The target is a winged helix-turn-helix transcriptional regulator from the DPANN group.

Target sequence: MKYVTPDEAYDYFLATLSNRNRIKILNLLLEGQKNVTELTKAVGVDQSTISNNLARLKSCGFVTMKPNGKERIYIINKETTEPLMRLINIHTKKYCIECIKRDKKK

Starting minibinder sequence: SPPTAAELLRGFYEDGVPMFRAGELTARQVRSFLRLYFMSLMRRAPESEREELRRAFRELRAEFARIAQ

Backbone model:
């Protein structure tokens, strides 16, 4: 059995957050729980892409899922992911958006 | 000029401290999120910025340890 070092775990965690669709999903879930149909409509990509990204987010602990009848409801992890996303959003409004705008003008 | 990697890390910390003081983040969360962002910045920072970035991380960890005591 191969050990996963702390750095490898961090790399996997960071790679999970380094996807635009997964970031969009997480920000939508900050607004409240949503099912796959709601996320698909809001993100604007095909449902299989949303489902795959939700599976990745769930396996890494960013979201949880509970069934509601025949639907699956996704909820952001309020103890870890929600406060992280709120801090990231504050920070990126101050710094990264302006850096992206400057790089595009070059 | 764009912010350096060290400036980005310090700004991230400065945004997190008020959340900690308001009870919106635990001390463990601040430490974990600071390390997470530090690792992310190290992956992308040019070599010329890496030593200053490492120094900033050490200083911010030490500062937060004092605040969280």
């Amino acid at each position: 059995m191969k050990y996963v070092t702390p750095d490898e775990a961090y790399d996997y965690f960071l790679a999970t957050l380094s996807n635009r669709n997964r970031i969009k999903i997480l920000n939508l879930l900050l607004e409240g729980q949503k099912n796959v149909t709601e996320l698909t409509k809001a993100v604007g990509v095909d449902q299989s892409t949303i489902s795959n990204n939700l599976a990745r987010l769930k396996s890494c602990g960013f979201v949880t899922m509970k069934p509601n009848g025949k639907e699956r409801i996704y909820i952001i992890n309020k103890e870890t992911t929600e406060p992280l996303m709120r801090l990231i959003n504050i920070h990126t409004k101050k710094y990264c958006i302006e850096c992206i705008k400057r790089d595009k003008k070059k | 000029s764009p912010p350096t990697a060290a400036e980005l890390l310090r700004g991230f910390y400065e945004d997190g401290v008020p959340m900690f003081r308001a009870g919106e983040l635990t001390a463990r969360q601040v430490r974990s999120f600071l390390r997470l962002y530090f690792m992310s910045l190290m992956r992308r920072a040019p070599e010329s910025e890496r030593e200053e970035l490492r120094r900033a991380f050490r200083e911010l960890r030490a500062e937060f340890a004092r605040i969280a005591q």

Every structure described here, and every gain, loss or lack of effect, is computed rather than measured.

The first variant, S48G/R50K, alters Ser48 and Arg50 in the binder's third helix, neither of which has a stable contact with the target. The predicted effect is neutral. Gly48 and Lys50 also stay out of the interface, which probably explains the result. The starting design remains the parent, the best design so far and the one on which the next variant is built.

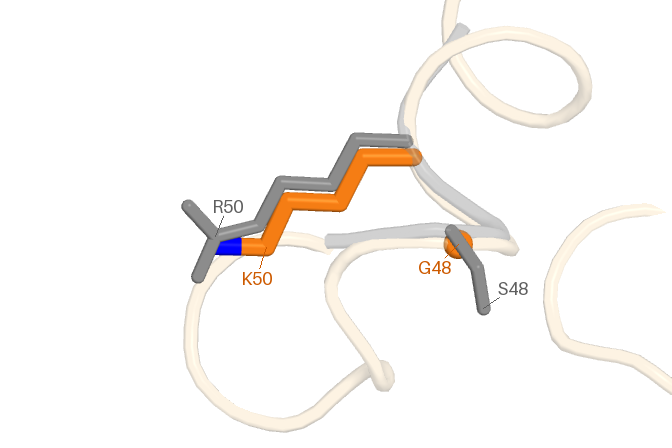
S48G/R50K, with old side chains in gray and new ones in orange; target residues, blue in other close-ups, are too distant to appear. Each close-up shows one of several predicted models, with close polar atoms joined by dashes; the text counts only contacts that most of the models share.

L8K/F12R/D15E/Y37F involves the first two helices. In the parent, Leu8 rests against target His91 and Tyr95, and Phe12 against target Leu87 and His91. Asp15 touches target Ile90 and forms a salt bridge with Lys94, while Tyr37 packs against and hydrogen-bonds to target His91. The result is a large predicted loss, and the binder can no longer be placed reliably. Bringing positive charges onto a largely nonpolar patch and removing the tyrosine hydroxyl are both plausible causes, but their effects cannot be separated.

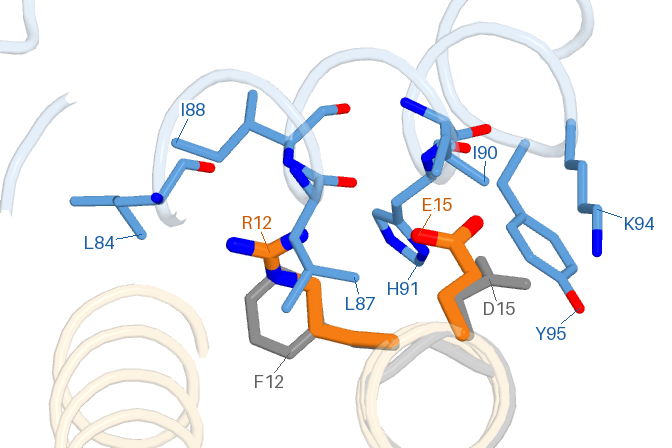
D15E and F12R overlaid on the parent's pose, near target Leu87, Ile90, His91 and Lys94.

D15T replaces the binder aspartate that lies against target Ile90 and pairs with Lys94. Expected affinity is about the same, and the parent is kept. Thr15 gives up the salt bridge and contacts target Leu87 and Ile90. Elsewhere, binder Phe12 gains a backbone hydrogen bond to target His91 and binder Phe33 reaches Leu87, while binder Arg35 loses its salt bridge to target Asp7. These gains and losses may roughly cancel.

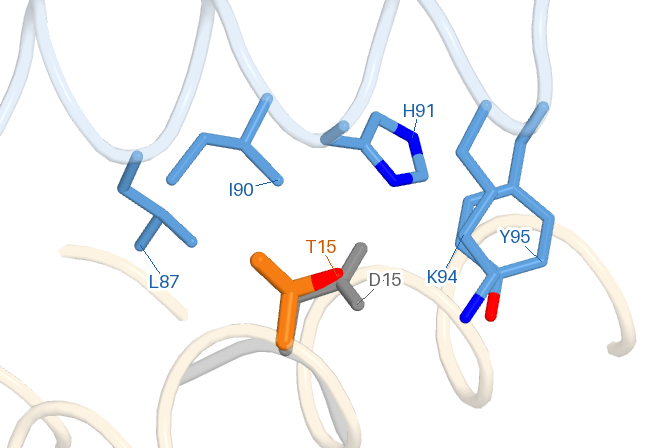
D15T beside target Leu87, Ile90 and Lys94.

In M39H/S40H/R50K/L53V, the outgoing Met39 only grazes target Asp7 and Leu14, Ser40 contacts target Leu14, and Arg50 and Leu53 lie outside the interface. The modelled interface improves, and this variant becomes the parent. His39 now sits against target Tyr10 and His40 keeps the Leu14 contact, although the salt bridge from binder Arg35 to target Asp7 is lost. The imidazole rings may suit this mixed surface by offering flat faces for packing along with polar edges, but no single change can be credited.

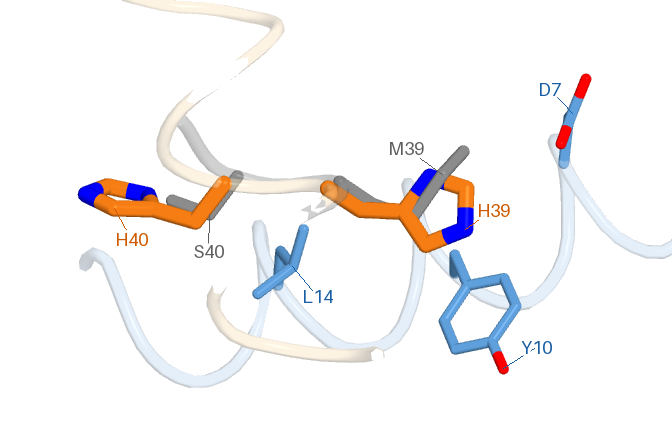
M39H and S40H with target Asp7, Tyr10 and Leu14.

The next variant is G11I/M19I/L36Y/R44D. Binder Gly11 lies at the fringe of target His91 and Tyr95, Met19 covers target Leu87, and Arg44 has no regular partner. Leu36 nestles among target Tyr10, Phe13, Leu14 and Leu84. Together the changes are expected to hurt severely, and no dependable binding arrangement emerges. Tyrosine may be too long and polar for the hydrophobic site that leucine fills, and isoleucine may crowd the space beside position 11.

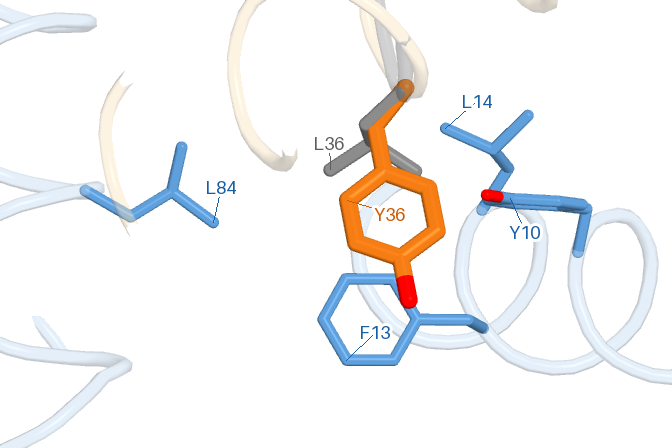
L36Y superimposed on the parent's pose, among target Tyr10, Phe13, Leu14 and Leu84.

F12M/E24I/L36K/Y37F also replaces Leu36 in that cluster. The other outgoing residues are Phe12, which contacts target Leu87 and His91; Glu24, which brushes target Pro83; and Tyr37, the hydrogen-bond partner of target His91. Predicted affinity falls sharply, leaving the binder's position uncertain. Burying a lysine among hydrophobic side chains is a likely cost, though the loss of the Phe12 ring or the Tyr37 hydroxyl could also contribute.

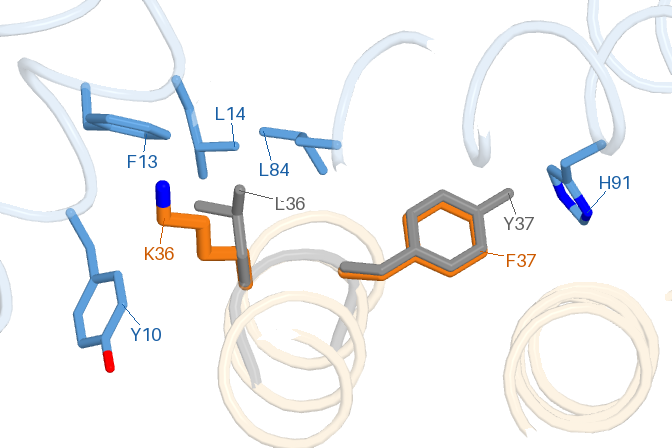
L36K and Y37F on the parent's pose, with target Tyr10, Phe13, Leu14, Leu84 and His91.

Near the binder's N-terminus, P2A removes a loop proline in marginal contact with target Glu98 and Arg102. The change is expected neither to help nor to hurt, and is not retained. Ala2 only skims Arg102, suggesting that the proline ring contributes little in this parent.

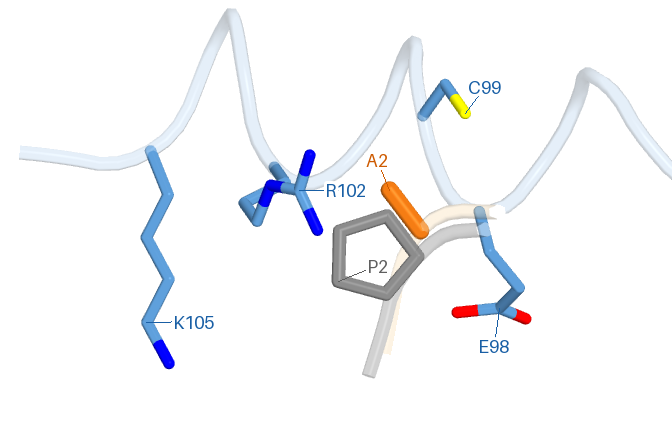
P2A near target Glu98, Cys99, Arg102 and Lys105.

Q29H exchanges a glutamine in the binder's second helix that hydrogen-bonds to the backbone of target Glu79. This single change is expected to enhance affinity and is carried forward. His29 preserves the hydrogen bond and also leans on target Pro83. Histidine probably fits because a ring nitrogen can serve the loop backbone while the ring itself covers the nonpolar proline.

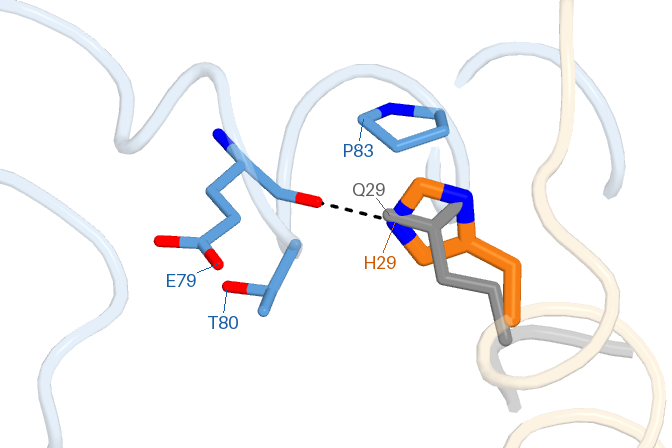
Q29H with target Glu79, Thr80 and Pro83.

G16A adds a methyl group to a glycine in the binder's first helix that scarcely reaches target Leu87. The prediction is essentially unchanged, so the parent stays. Ala16 does pack against Leu87, and alanine generally favors a helix more than glycine does, but any benefit appears too small to register.

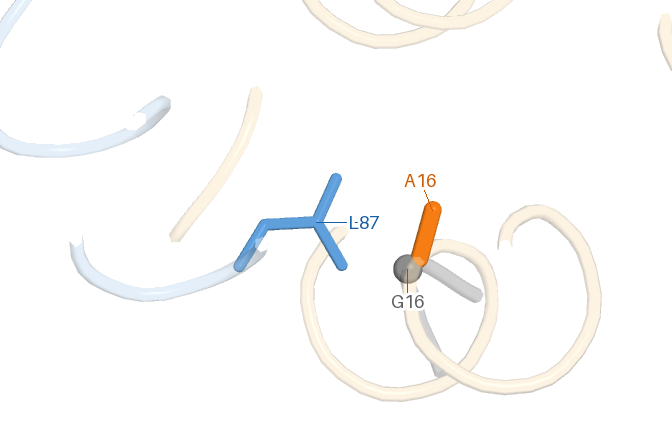
G16A next to target Leu87.

P2K/Y37A replaces Pro2, now in light contact with target Cys99 and Arg102, and Tyr37, which both packs and hydrogen-bonds at target His91. The modelled interface deteriorates greatly. Lys2 forms a salt bridge with target Asp103 and binder Asp15 picks up a hydrogen bond to His91, but Ala37 has no lasting contact. Since position 2 tolerates alanine, losing the tyrosine is the likelier cause, although lysine is not tested alone. The new polar contacts apparently cannot make up for it.

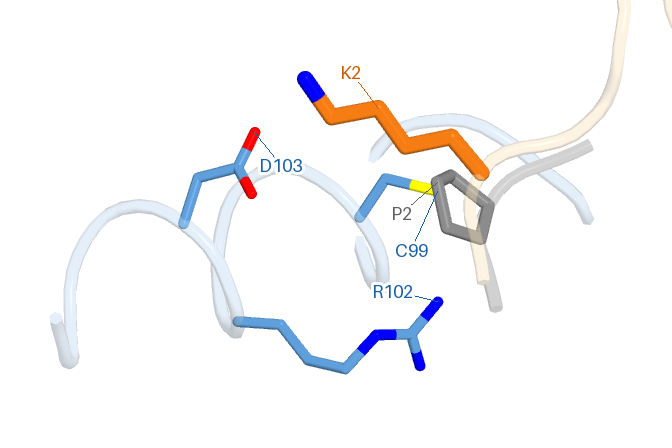
P2K with target Cys99, Arg102 and Asp103.

P2Y/D15H/F33L/R35K alters the same peripheral proline along with Asp15, which touches target Ile90 and pairs with Lys94. It also replaces Phe33, seated on target Pro83 and Leu84, and Arg35, which lies along target Tyr10. A large predicted loss follows, with no trustworthy model of the complex. Leucine may cover the nonpolar surface less fully than phenylalanine, but any of the changes could share responsibility.

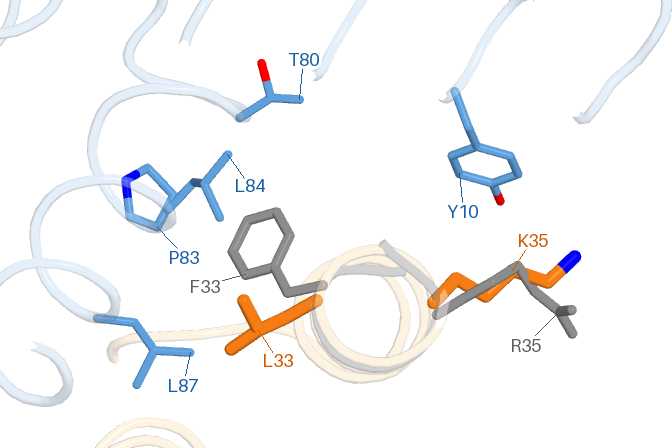
F33L and R35K overlaid on the parent's pose, near target Tyr10, Pro83, Leu84 and Leu87.

D15N/M19W acts on successive turns of the binder's first helix, where Asp15 meets target Ile90 and Lys94 and Met19 meets target Leu87. The pair is expected to reduce affinity strongly, and the binding geometry becomes unresolved. Threonine at position 15 gives up the salt bridge without a net penalty, so suspicion falls more on tryptophan, whose rigid bulk may not fit where flexible methionine does. An effect of asparagine is not excluded.

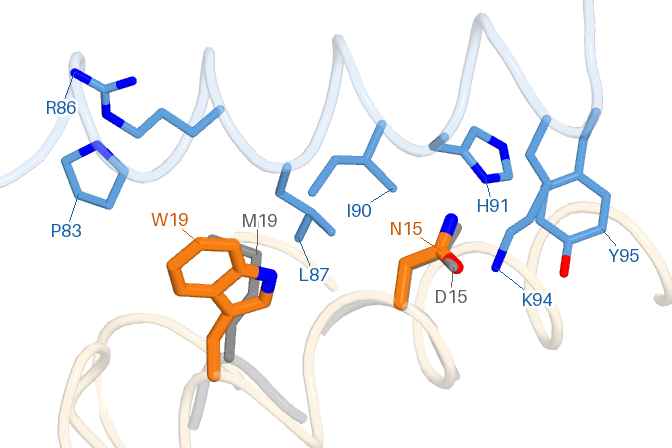
D15N/M19W placed on the parent's pose, beside target Arg86, Leu87, Ile90 and Lys94.

D15T/R28A again removes the aspartate facing target Ile90 and Lys94, together with binder Arg28, which has no persistent target contact. This combination gives a predicted gain and becomes the parent. Thr15 contacts target Leu87 and Ile90, aliphatic neighbors that plausibly suit its methyl group, while Ala28 remains unengaged. Because D15T alone is neutral in the starting design, the gain may depend on R28A or on the changes adopted since; the contacts do not settle which.

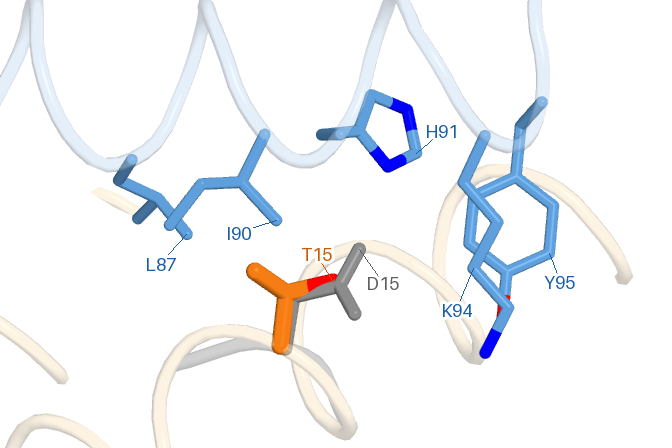
D15T among target Leu87, Ile90, His91 and Lys94.

G11A/R35W alters two binder residues with only glancing contacts, Gly11 with target His91 and Tyr95, and Arg35, in this parent, with target Tyr10. The variant is expected to hurt and is set aside. Ala11 nevertheless packs against Tyr95 and Trp35 against Tyr10, so the contacts do not explain the loss. Crowding at position 11, or removal of a positive charge near target Asp7, might outweigh the added packing.

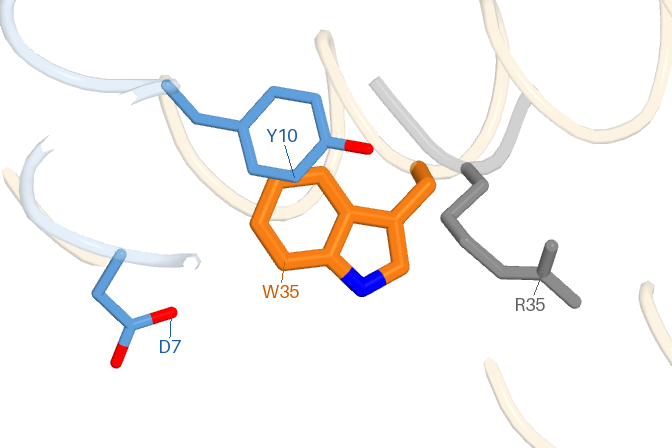
R35W with target Asp7 and Tyr10.

R43M replaces a binder arginine that forms a salt bridge with target Asp11 in the current parent. Modelled affinity holds steady, and arginine is kept. Met43 still touches Asp11 without pairing charges, which suggests that this salt bridge is worth little, as is common for ion pairs exposed to water.

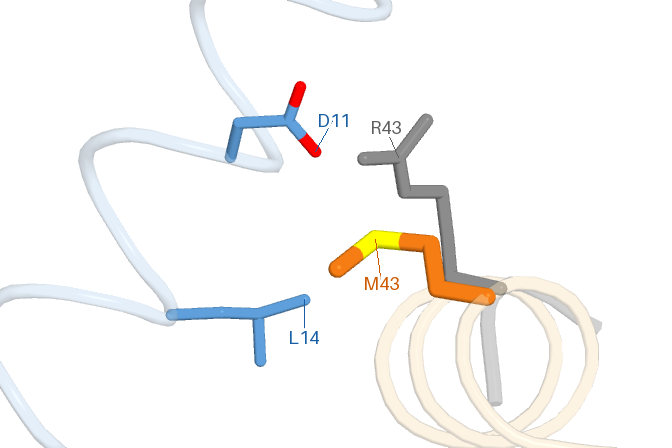
R43M beside target Asp11 and Leu14.

Y13F removes the hydroxyl from binder Tyr13, which makes no sustained contact with the target. No appreciable difference is predicted, and the change is not adopted. The new phenylalanine is equally uninvolved, so the hydroxyl seems dispensable.

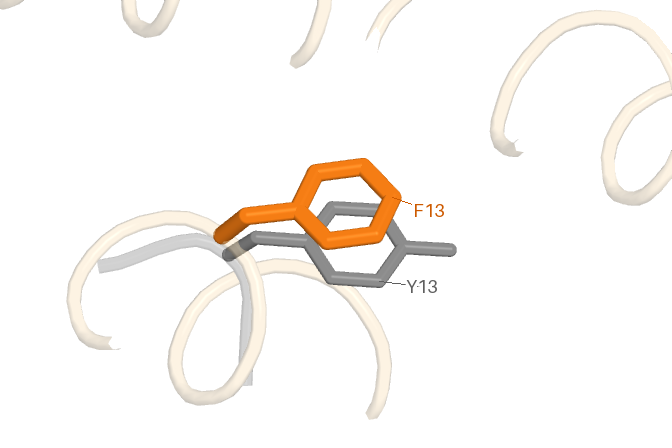
Y13F, with no target residue near enough to be shown.

G16A/P18D/F38H/S48G spans all three binder helices. Gly16 is just within reach of target Leu87, whereas Pro18, Phe38 and Ser48 have no stable target partners. The combination is expected to help, and all four changes are kept. Ala16 settles against Leu87, and the other new residues stay outside the interface. G16A alone and S48G with R50K are neutral in earlier parents, so contacts offer no clear explanation. Replacing a helical proline, which cannot donate a backbone hydrogen bond, may steady the first helix, but that change is not isolated.

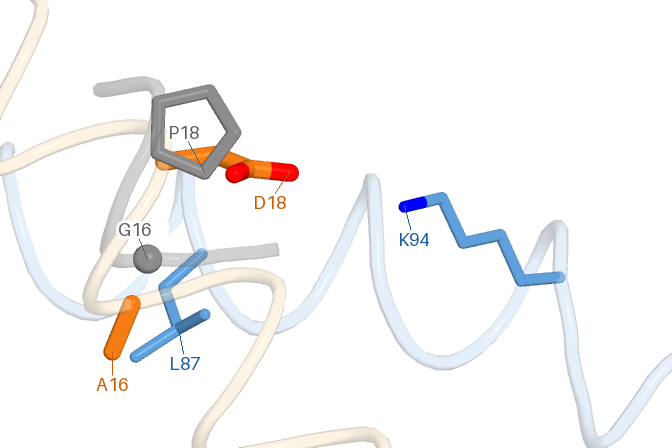
G16A and P18D with target Leu87 and Lys94.

This variant is the best design overall, with a confidently modelled interface and a large predicted gain over the start. It carries D15T/G16A/P18D/R28A/Q29H/F38H/M39H/S40H/S48G/R50K/L53V.

Final sequence: SPPTAAELLRGFYETAVDMFRAGELTAAHVRSFLRLYHHHLMRRAPEGEKEEVRRAFRELRAEFARIAQ

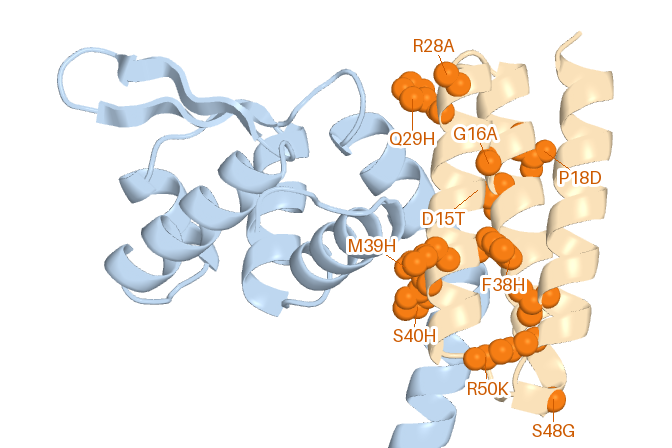
The final complex, with the target in pale blue, the binder in pale orange and side chains that differ from the start as orange spheres.

The predictions favor a binder that covers the target's helical surface from Pro83 to Tyr95, and the adjoining patch of Tyr10, Phe13 and Leu14, with closely fitted, mostly nonpolar side chains. On the binder's first helix, Leu8 meets target Tyr95, while aromatic Phe12, small Thr15 and Ala16, and flexible Met19 gather around target Leu87. On the second, Phe33 spans target Pro83, Leu84 and Leu87, and Leu36 fills the patch at Tyr10.

Where the target offers polar groups, the favored residues are rings that can both pack and hydrogen-bond: binder Tyr37 at target His91, binder His29 at Glu79 and Pro83, and binder His39 at Asp7, Tyr10 and Asp11. Of these, only His29 is supported by a change made alone. The salt bridges from binder positions 15 and 43 appear replaceable, and an added contact does not by itself bring a predicted gain.

The predictions disfavor variants that put charges at binder positions 8, 12 or 36, place bulky aromatics at 19, 35 or 36, enlarge Gly11, or trim Phe33 or Tyr37. Each of these cautions comes from changes made in combination, so they mark likely risks rather than established individual effects.